# Editing an antibody against an HPr domain-containing protein

The target is a bacterial HPr domain-containing protein: MTRPARPRARGVVRQTLVIQNVSGLHARAAAKLVQLCEKYKSSIKLIRGRSSANAKSIMGVMMLEAARGARLTVVARGADASPCVRAIARLIDGKFGEAK

The starting antibody Fv, with VH and VL each numbered sequentially, is: VH: EVQLVESGGGLVQPGGSLRLSCAASGFTISNYFMNWVRQAPGKGLEWVGEISSGRPPETTHYAESVKGRFTISRDDSKNSLYLQMNSLKTEDTAVYYCARERVDFGSPTYLHIVMDPWGQGTTVTVSS VL: DIVMTQTPLSLSVTPGQPASISCKSSQSVLLADGNYSLNWVLQKPGQSPQRLIYEASNRYSGVPDRFSGSGSGTDFTLKISRVEAEDVGVYYCMQLWDLPTFGQGTKLEIK

Backbone model:
């Protein structure tokens, strides 16, 4: 067994995360998220309720208007989808490096 | 300053059990992915396993050599990480380190994955 | 798992002389931005590992500039331009592209 965290179906990795930082997915946090996502080859969709965005589009990400407590589902497809989603989880859970 | 301090190591017989603790200070442990890494006497570093942040659902992954025998958990009220080791074998003899894994923002424009800090280690000896 | 293979496993260097350590990954650790998820750490005698290099070539704060990293494809190199006594220890390459794995380590000694 070489790789844990295997994609469940057809090379797609999906995980729901919750925005933890007080300011939410504002311009600075959104920029960090896009910057991190651009390190991965996977296509990445962010879903909040009925809205969705390309995780590599700063305007798309900001238009989600995800405040603290918002549930954000990450859907990644590609050979690096698993490490991609794990990196996004680290960023969000660590509050984008913000003190609160 | 951020620190990790491991404890709970000791001498145990093959087939026995032991629980290691890792106390974090200077940061909230549940915000981060945490790892256990071990080093057998005279050998190199070997990754043991990881636990995701404290946000549900919590996920864990383990090296094949320990899967089914070791369990990683955390206790947010004590800001601590644990490694429950069951069915111990002589090849589990090692110094056990905990380490934080995170996205680093230290360079102005370069986000990267880093493993820091590392604890000082706690020694587990499995022998009859 | 991504297997990391280091050479040499042991290196004895006269103070002031250069040292070079190679690391090869069994799979690509290349990121979409052209960087590599490849780190170097140093374990000094009796100490826990400490970070040196991230993304193949970037030094962490406080790491002397005599340390440099490079790589392409699956082949990576750590160089020390002038070895000092404080550089003694075991050097590991580590990939963080996926779940972490380490090279076997290269023990650096002063002769």
């Amino acid at each position: 067994m070489t790789r844990p965290a295997r994609p469940r179906a057809r090379g797609v990795v999906r995980q729901t995360l919750v925005i933890q930082n007080v300011s939410g997915l504002h311009a600075r946090a959104a920029a960090k998220l896009v910057q991190l996502c651009e390190k991965y080859k996977s296509s990445i969709k962010l879903i909040r309720g009925r809205s969705s965005a390309n995780a590599k589009s700063i305007m798309g990400v900001m238009m989600l208007e995800a405040a603290r407590g918002a549930r954000l589902t990450v859907v990644a497809r590609g050979a690096d989808a698993s490490p991609c989603v794990r990196a996004i989880a680290r960023l969000i859970d660590g509050k984008f490096g913000e003190a609160k | 300053e951020v620190q990790l301090v491991e404890s709970g190591g000791g001498l145990v017989q093959p087939g026995g059990s032991l629980r290691l603790s890792c106390a974090a200070s200077g940061f909230t442990i549940s915000n981060y992915f945490m790892n256990w890494v071990r080093q057998a006497p005279g050998k190199g570093l070997e990754w043991v396993g990881e636990i995701s942040s404290g946000r549900p659902p919590e996920t864990t992954h383990y090296a094949e050599s320990v899967k089914g025998r070791f369990t990683i958990s955390r206790d947010d009220s004590k800001n601590s990480l644990y490694l429950q080791m069951n069915s111990l074998k002589t090849e589990d003899t090692a110094v056990y380190y905990c380490a934080r894994e995170r996205v680093d923002f230290g360079s102005p424009t370069y986000l990267h994955i880093v493993m820091d800090p590392w604890g000082q280690g706690t020694t587990v000896t499995v022998s009859s | 798992d991504i297997v990391m293979t280091q050479t040499p496993l042991s290196l004895s260097v006269t103070p002031g002389q250069p040292a070079s350590i190679s690391c090869k990954s069994s799979q690509s650790v290349l990121l979409a931005d052209g960087n590599y998820s490849l780190n170097w750490v140093l374990q000094k005698p009796g100490q826990s590992p400490q970070r040196l290099i991230y993304e193949a070539s970037n030094r962490y704060s406080g790491v002397p500039d005599r340390f440099s990293g490079s790589g392409s494809g699956t082949d990576f190199t750590l160089k020390i331009s002038r070895v000092e006594a404080e550089d003694v220890g075991v050097y590991y390459c580590m990939q963080l592209w996926d779940l972490p794995t380490f090279g076997q380590g290269t023990k650096l000694e002063i002769k």

All structures and outcomes here are computed predictions, untested by experiment.

1. The first variant changes VH phenylalanine 33 to aspartate and VH glutamate 101 to aspartate. The phenylalanine rests on target Ala89 and Arg90, and the glutamate forms a salt bridge with that arginine. The modelled interaction gets much weaker. No reliable pose emerges, so contacts cannot show which edit is responsible.

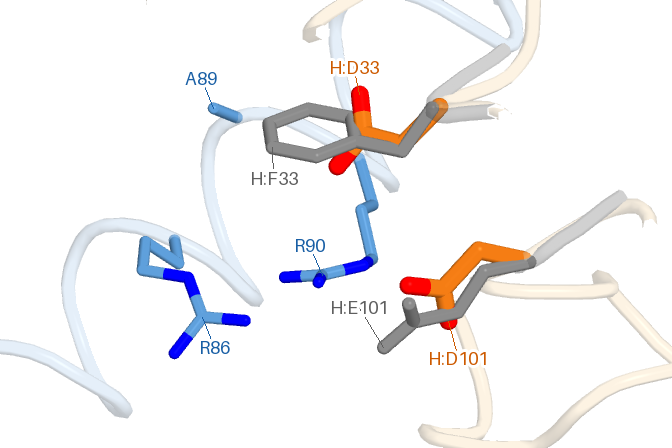
VH phenylalanine 33 and glutamate 101 to aspartate, overlaid on the earlier pose, with old side chains gray, new ones orange and target Arg86, Ala89 and Arg90 blue. Only one of the repeated predictions is pictured each time, with dashes for its possible hydrogen bonds; some don't hold up in repeat predictions, and the text doesn't count them.

2. VH phenylalanine 33 to tryptophan comes with VL tryptophan 97 to tyrosine. The old VH ring touches target Ala89 and Arg90, and the VL ring target Asp80 and Pro83. The modelled interaction gets stronger, making this the working design. VH Trp33 keeps the packing and hydrogen-bonds to target Asp93, VL Tyr97 touches only Pro83, and VH Asn31 gains a hydrogen bond to target Lys95. The added bonds may explain the gain, though neither edit is isolated.

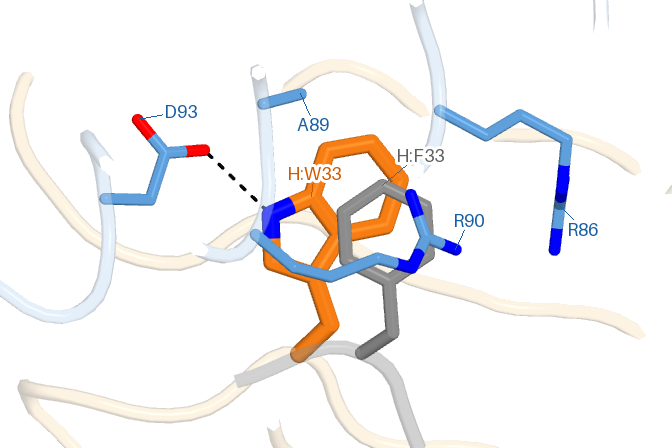
VH phenylalanine 33 to tryptophan, beside target Arg86, Ala89, Arg90 and Asp93.

3. Next are VH histidine 112 to tryptophan and VL alanine 32 to glutamate. The histidine has no lasting contact, while the alanine lies against target Lys39, Tyr40 and Lys41, sharing a backbone hydrogen bond with the first. The result is a much weaker modelled interaction. The contacts stay the same and do not explain it.

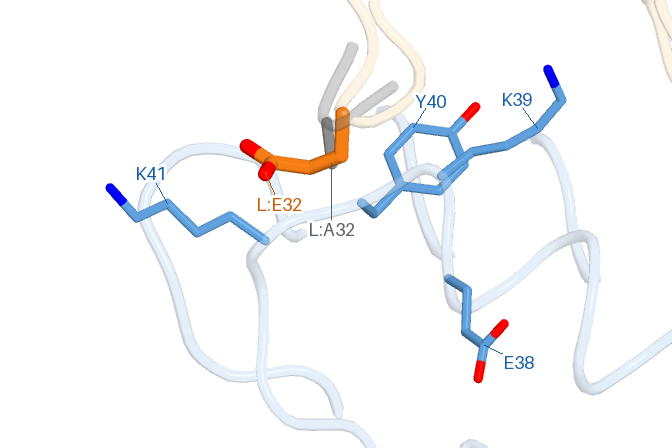
VL alanine 32 to glutamate, beside target Glu38, Lys39, Tyr40 and Lys41.

4. A single edit, VH leucine 111 to methionine, alters a CDR-H3 residue lying on Gln35 and Leu36 in a target helix. The modelled interaction strengthens, and the edit is carried forward. Methionine keeps both contacts and adds target Lys32, suggesting that a longer, flexible nonpolar chain fits this surface better.

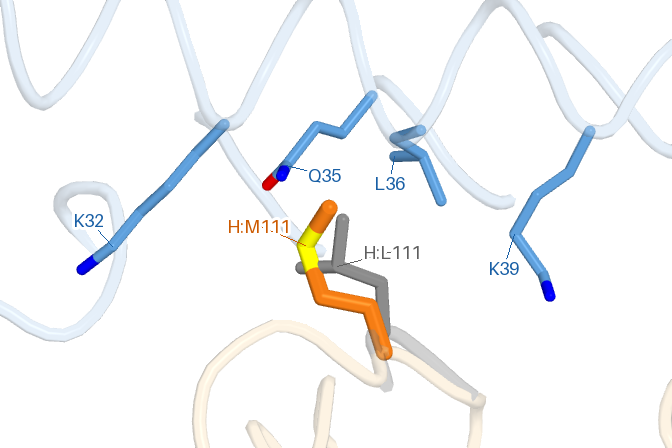
VH leucine 111 to methionine, with target Lys32, Gln35, Leu36 and Lys39.

5. This variant combines VH asparagine 31 to aspartate, VL leucine 31 to valine and VL asparagine 35 to serine. The first hydrogen-bonds to target Lys95, the second touches target Tyr40, and the third has no regular partner. The modelled interaction weakens sharply. VH Asp31 forms a salt bridge with Lys95 and VL Val31 touches target Lys39 and Tyr40, but VL Glu55 loses its bridge to Lys39, which may contribute.

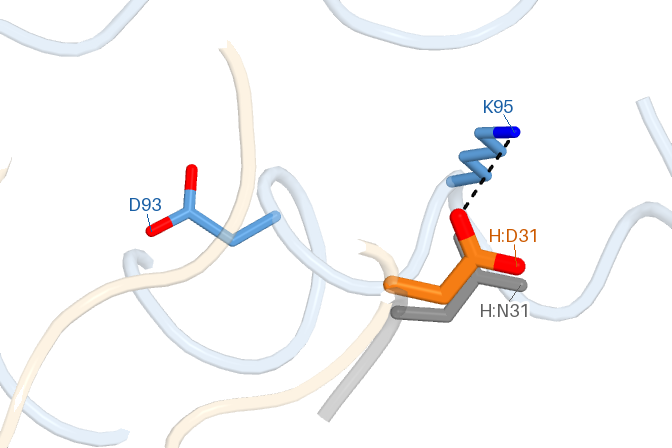
VH asparagine 31 to aspartate, near target Asp93 and Lys95.

6. VH arginine 102 to tyrosine replaces a CDR-H3 residue with no persistent target contact. The modelled interaction is essentially unchanged, and the working design keeps arginine. Tyrosine finds no partner either, which probably explains why the swap matters so little.

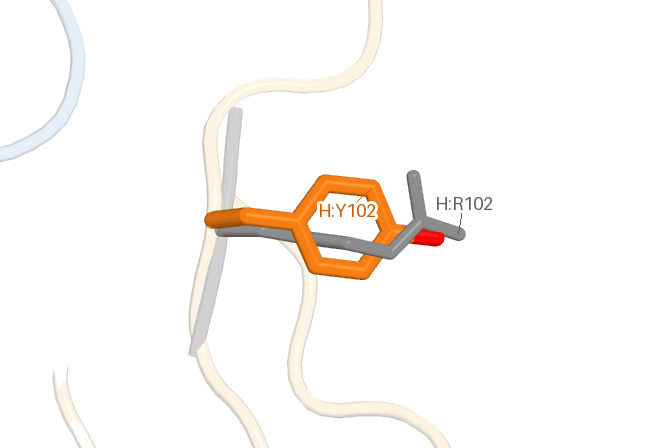
VH arginine 102 to tyrosine, with no target residue near enough to draw.

7. Three edits come together: VH tryptophan 33 to phenylalanine, VH arginine 55 to lysine and VL aspartate 33 to asparagine. On the target, the tryptophan covers Ala89 and Arg90 and bonds to Asp93, the arginine touches Val18, and the aspartate pairs with Lys39. The modelled interaction becomes far weaker. Phenylalanine keeps only the packing, lysine loses contact, and asparagine merely grazes Lys39. These losses probably add up.

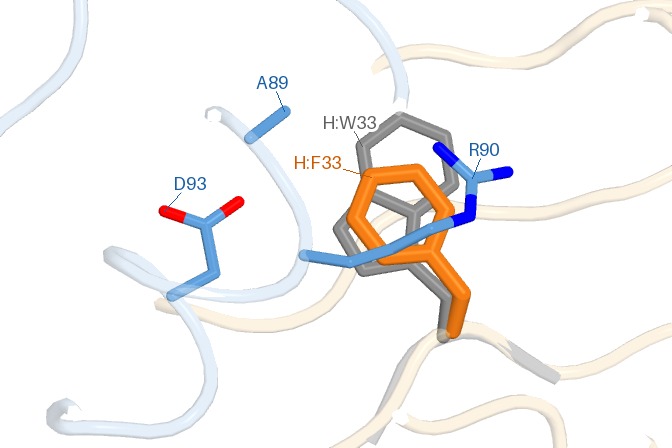
VH tryptophan 33 to phenylalanine, with target Ala89, Arg90 and Asp93.

8. VH tryptophan 33 to tyrosine is joined by VH threonine 59 to alanine and VL glutamate 55 to arginine. The old residues respectively bond to target Asp93, brush target Gln15 and pair with target Lys39. This leaves the modelled interaction much weaker. Tyrosine touches Asp93 without the hydrogen bond, and the other two make no stable contact. Replacing a lysine's acidic partner with a positive charge is a likely cost.

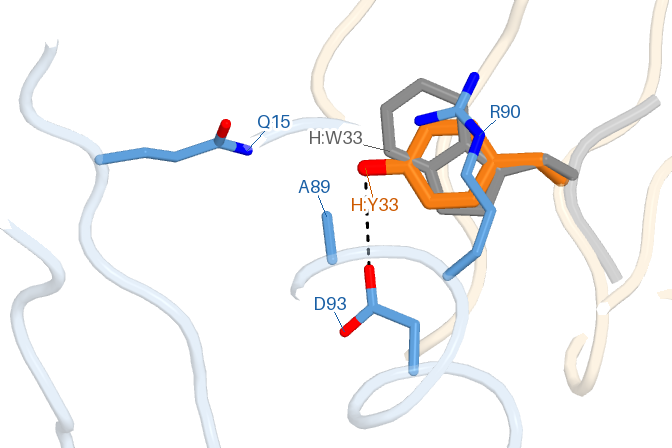
VH tryptophan 33 to tyrosine, with target Gln15, Ala89, Arg90 and Asp93.

9. Here VH tryptophan 33 to phenylalanine accompanies VH arginine 102 to tyrosine. Only the tryptophan engages the target, at Ala89, Arg90 and Asp93. The modelled interaction gets weaker. Phenylalanine touches all three, but its ring cannot donate a hydrogen bond. Since the tyrosine edit is neutral alone and still makes no contact, losing tryptophan's ring NH is the likely cause.

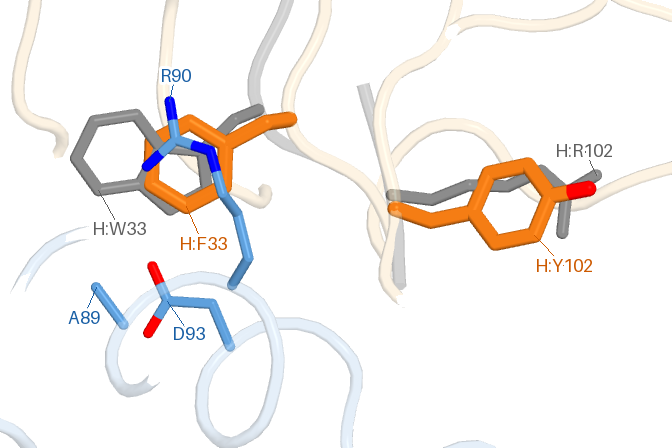
VH tryptophan 33 to phenylalanine and arginine 102 to tyrosine, with target Ala89, Arg90 and Asp93.

10. The edits are VH tryptophan 33 to phenylalanine, VH methionine 111 to proline and VL tyrosine 97 to tryptophan. On the target, the first bonds to Asp93, the second spans Lys32, Gln35 and Leu36, and the third touches Pro83. A weaker modelled interaction follows. The pose shifts, phenylalanine lacks the Asp93 bond, proline trades Lys32 for Lys39, and VL Trp97 regains target Asp80. The lost bond may again matter, though the edits cannot be separated.

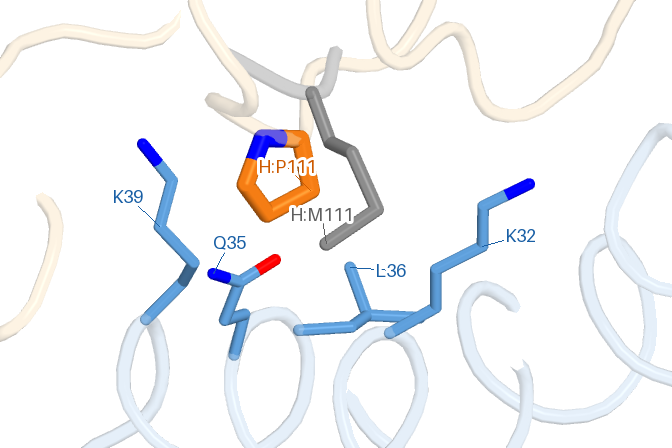
VH methionine 111 to proline, with target Lys32, Gln35, Leu36 and Lys39.

11. All three edits are in VH: proline 57 to serine, glutamate 101 to aspartate and arginine 102 to tyrosine. Only the glutamate has a regular partner, target Arg90. The modelled interaction grows stronger, and all three enter the working design. Aspartate keeps the salt bridge, tyrosine grazes Arg90, and serine makes no lasting contact. VH Ser53 and Gly54 gain backbone hydrogen bonds to target Gln20 and Asp93, so together the edits may seat CDR-H2 better.

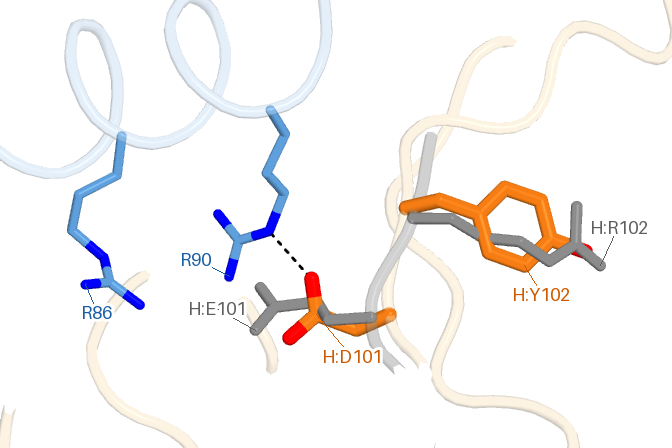
VH glutamate 101 to aspartate and arginine 102 to tyrosine, with target Arg86 and Arg90.

12. This variant changes VH glutamate 50 to asparagine, VH aspartate 101 to serine and VL aspartate 98 to proline. VH Asp101 pairs with target Arg90, and the other two with target Arg86. The modelled interaction weakens greatly. All three salt bridges vanish and the antibody takes a different pose, with proline on target Met63 and serine brushing target Met59. The acids probably anchor the original pose as a group.

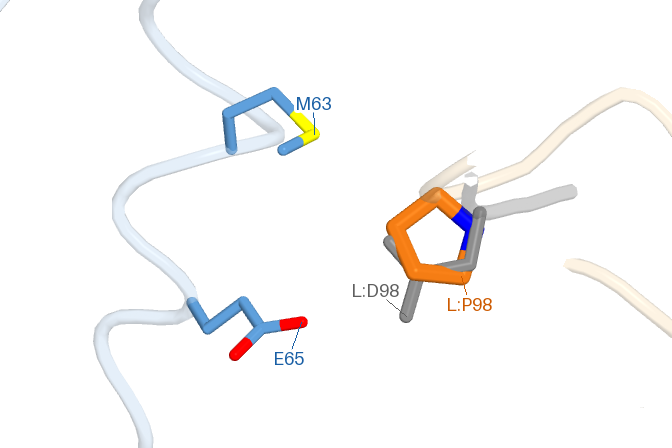
VL aspartate 98 to proline near target Met63 and Glu65, with the old binder overlaid on the new pose.

13. VH methionine 111 to aspartate replaces the side chain lying across target Lys32, Gln35 and Leu36. The modelled interaction gets far weaker. Aspartate only skims target Lys39 and Leu91, and VH Val103 loses its contact with Leu91. A short, charged group seems unable to cover the nonpolar surface these side chains offer, despite the nearby lysines.

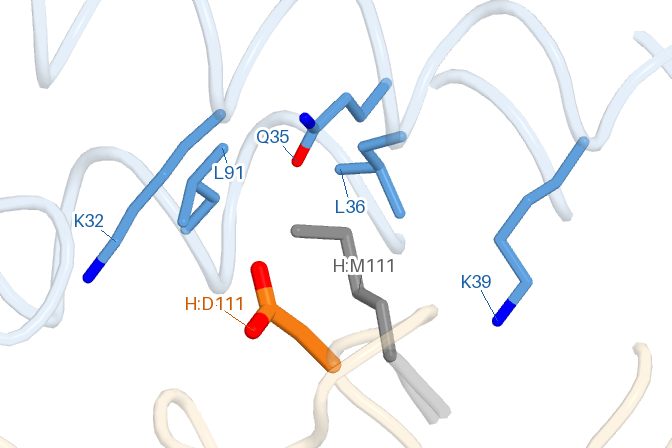
VH methionine 111 to aspartate, with target Lys32, Gln35, Leu36, Lys39 and Leu91.

14. VH tyrosine 102 to phenylalanine is paired with VH isoleucine 113 to leucine. The tyrosine grazes target Arg90, and the isoleucine rests against it. The modelled interaction comes out weaker. Phenylalanine still grazes Arg90, leucine touches target Ala87 instead, and VH Ser53 loses its bond to target Gln20. Small shape changes in CDR-H3 may affect how neighbouring loops sit.

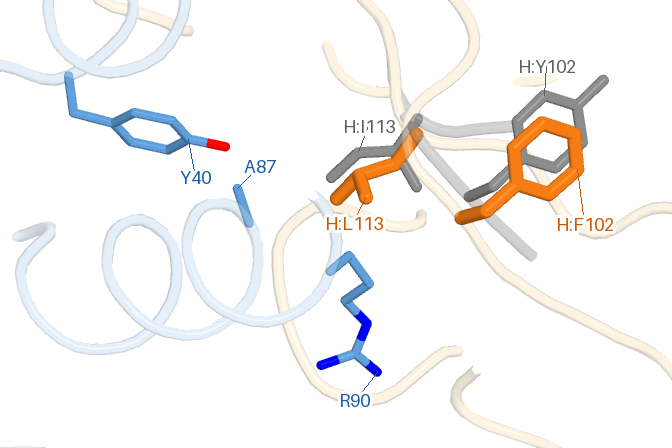
VH isoleucine 113 to leucine and tyrosine 102 to phenylalanine, with target Tyr40, Ala87 and Arg90.

15. VH glutamate 50 to aspartate and VL tyrosine 97 to glutamine alter partners of target Arg86 and Pro83, respectively. Together they weaken the modelled interaction. The shorter acid keeps its salt bridge, but glutamine only brushes target Tyr40 and Pro83, and hydrogen bonds to target Gln20 and Lys95 disappear elsewhere. Aromatic rings sit well against proline, so losing the ring may contribute.

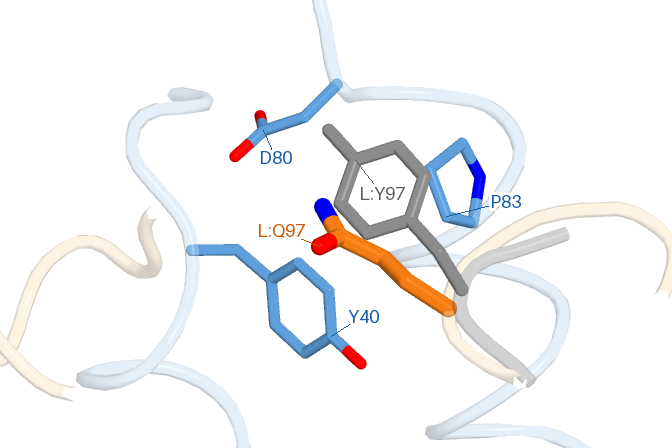
VL tyrosine 97 to glutamine, with target Tyr40, Asp80 and Pro83.

16. VH aspartate 101 to glycine comes with VL alanine 32 to valine and VL tyrosine 97 to phenylalanine. On the target, the aspartate pairs with Arg90, the alanine lies along Lys39 to Lys41, and the tyrosine touches Pro83. The modelled interaction is much weaker. Both VL positions keep their contacts while glycine loses the salt bridge, making it the leading suspect, though it is not tested alone.

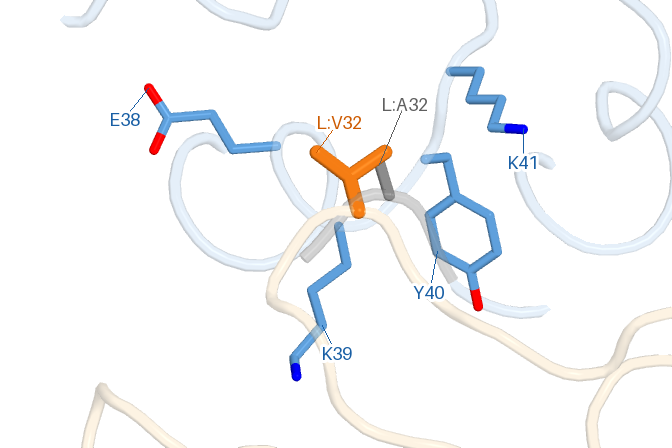
VL alanine 32 to valine, beside target Glu38, Lys39, Tyr40 and Lys41.

The best design is variant 11, whose modelled interaction is much stronger than the starting antibody's. It carries VH Trp33, Ser57, Asp101, Tyr102 and Met111, plus VL Tyr97: VH: EVQLVESGGGLVQPGGSLRLSCAASGFTISNYWMNWVRQAPGKGLEWVGEISSGRPSETTHYAESVKGRFTISRDDSKNSLYLQMNSLKTEDTAVYYCARDYVDFGSPTYMHIVMDPWGQGTTVTVSS VL: DIVMTQTPLSLSVTPGQPASISCKSSQSVLLADGNYSLNWVLQKPGQSPQRLIYEASNRYSGVPDRFSGSGSGTDFTLKISRVEAEDVGVYYCMQLYDLPTFGQGTKLEIK

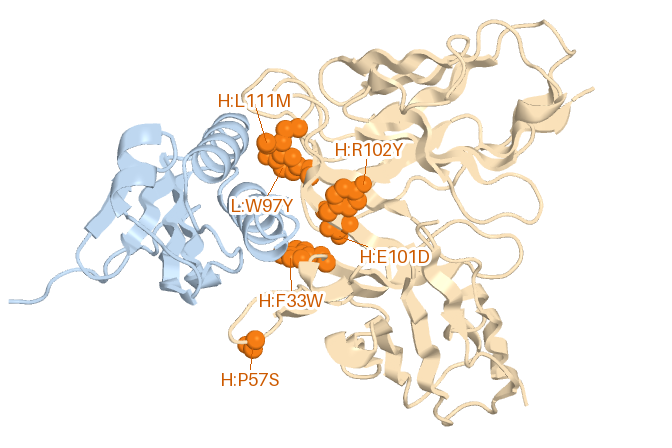
The final complex, with the target pale blue, the binder pale orange and side chains that differ from the start as orange spheres.

Against this target, the predictions favor nonpolar packing alongside well-placed acids. The clearest preferences are tryptophan at VH 33, which lies on a target helix and hydrogen-bonds to its Asp93, and methionine at VH 111, across target Lys32, Gln35 and Leu36. An aromatic ring at VL 97 appears to suit target Pro83. VH Val103 and Phe105 cover the patch around target Leu91, though no edit tests them.

The favored acids face three basic target residues: VH Asp101 meets Arg90, VH Glu50 and VL Asp98 meet Arg86, and VL Asp33 and Glu55 meet Lys39. The predictions argue against aspartate at VH 111 and, with less certainty because the edits come in groups, against removing those acids, shrinking the ring at VH 33 or enlarging VL Ala32.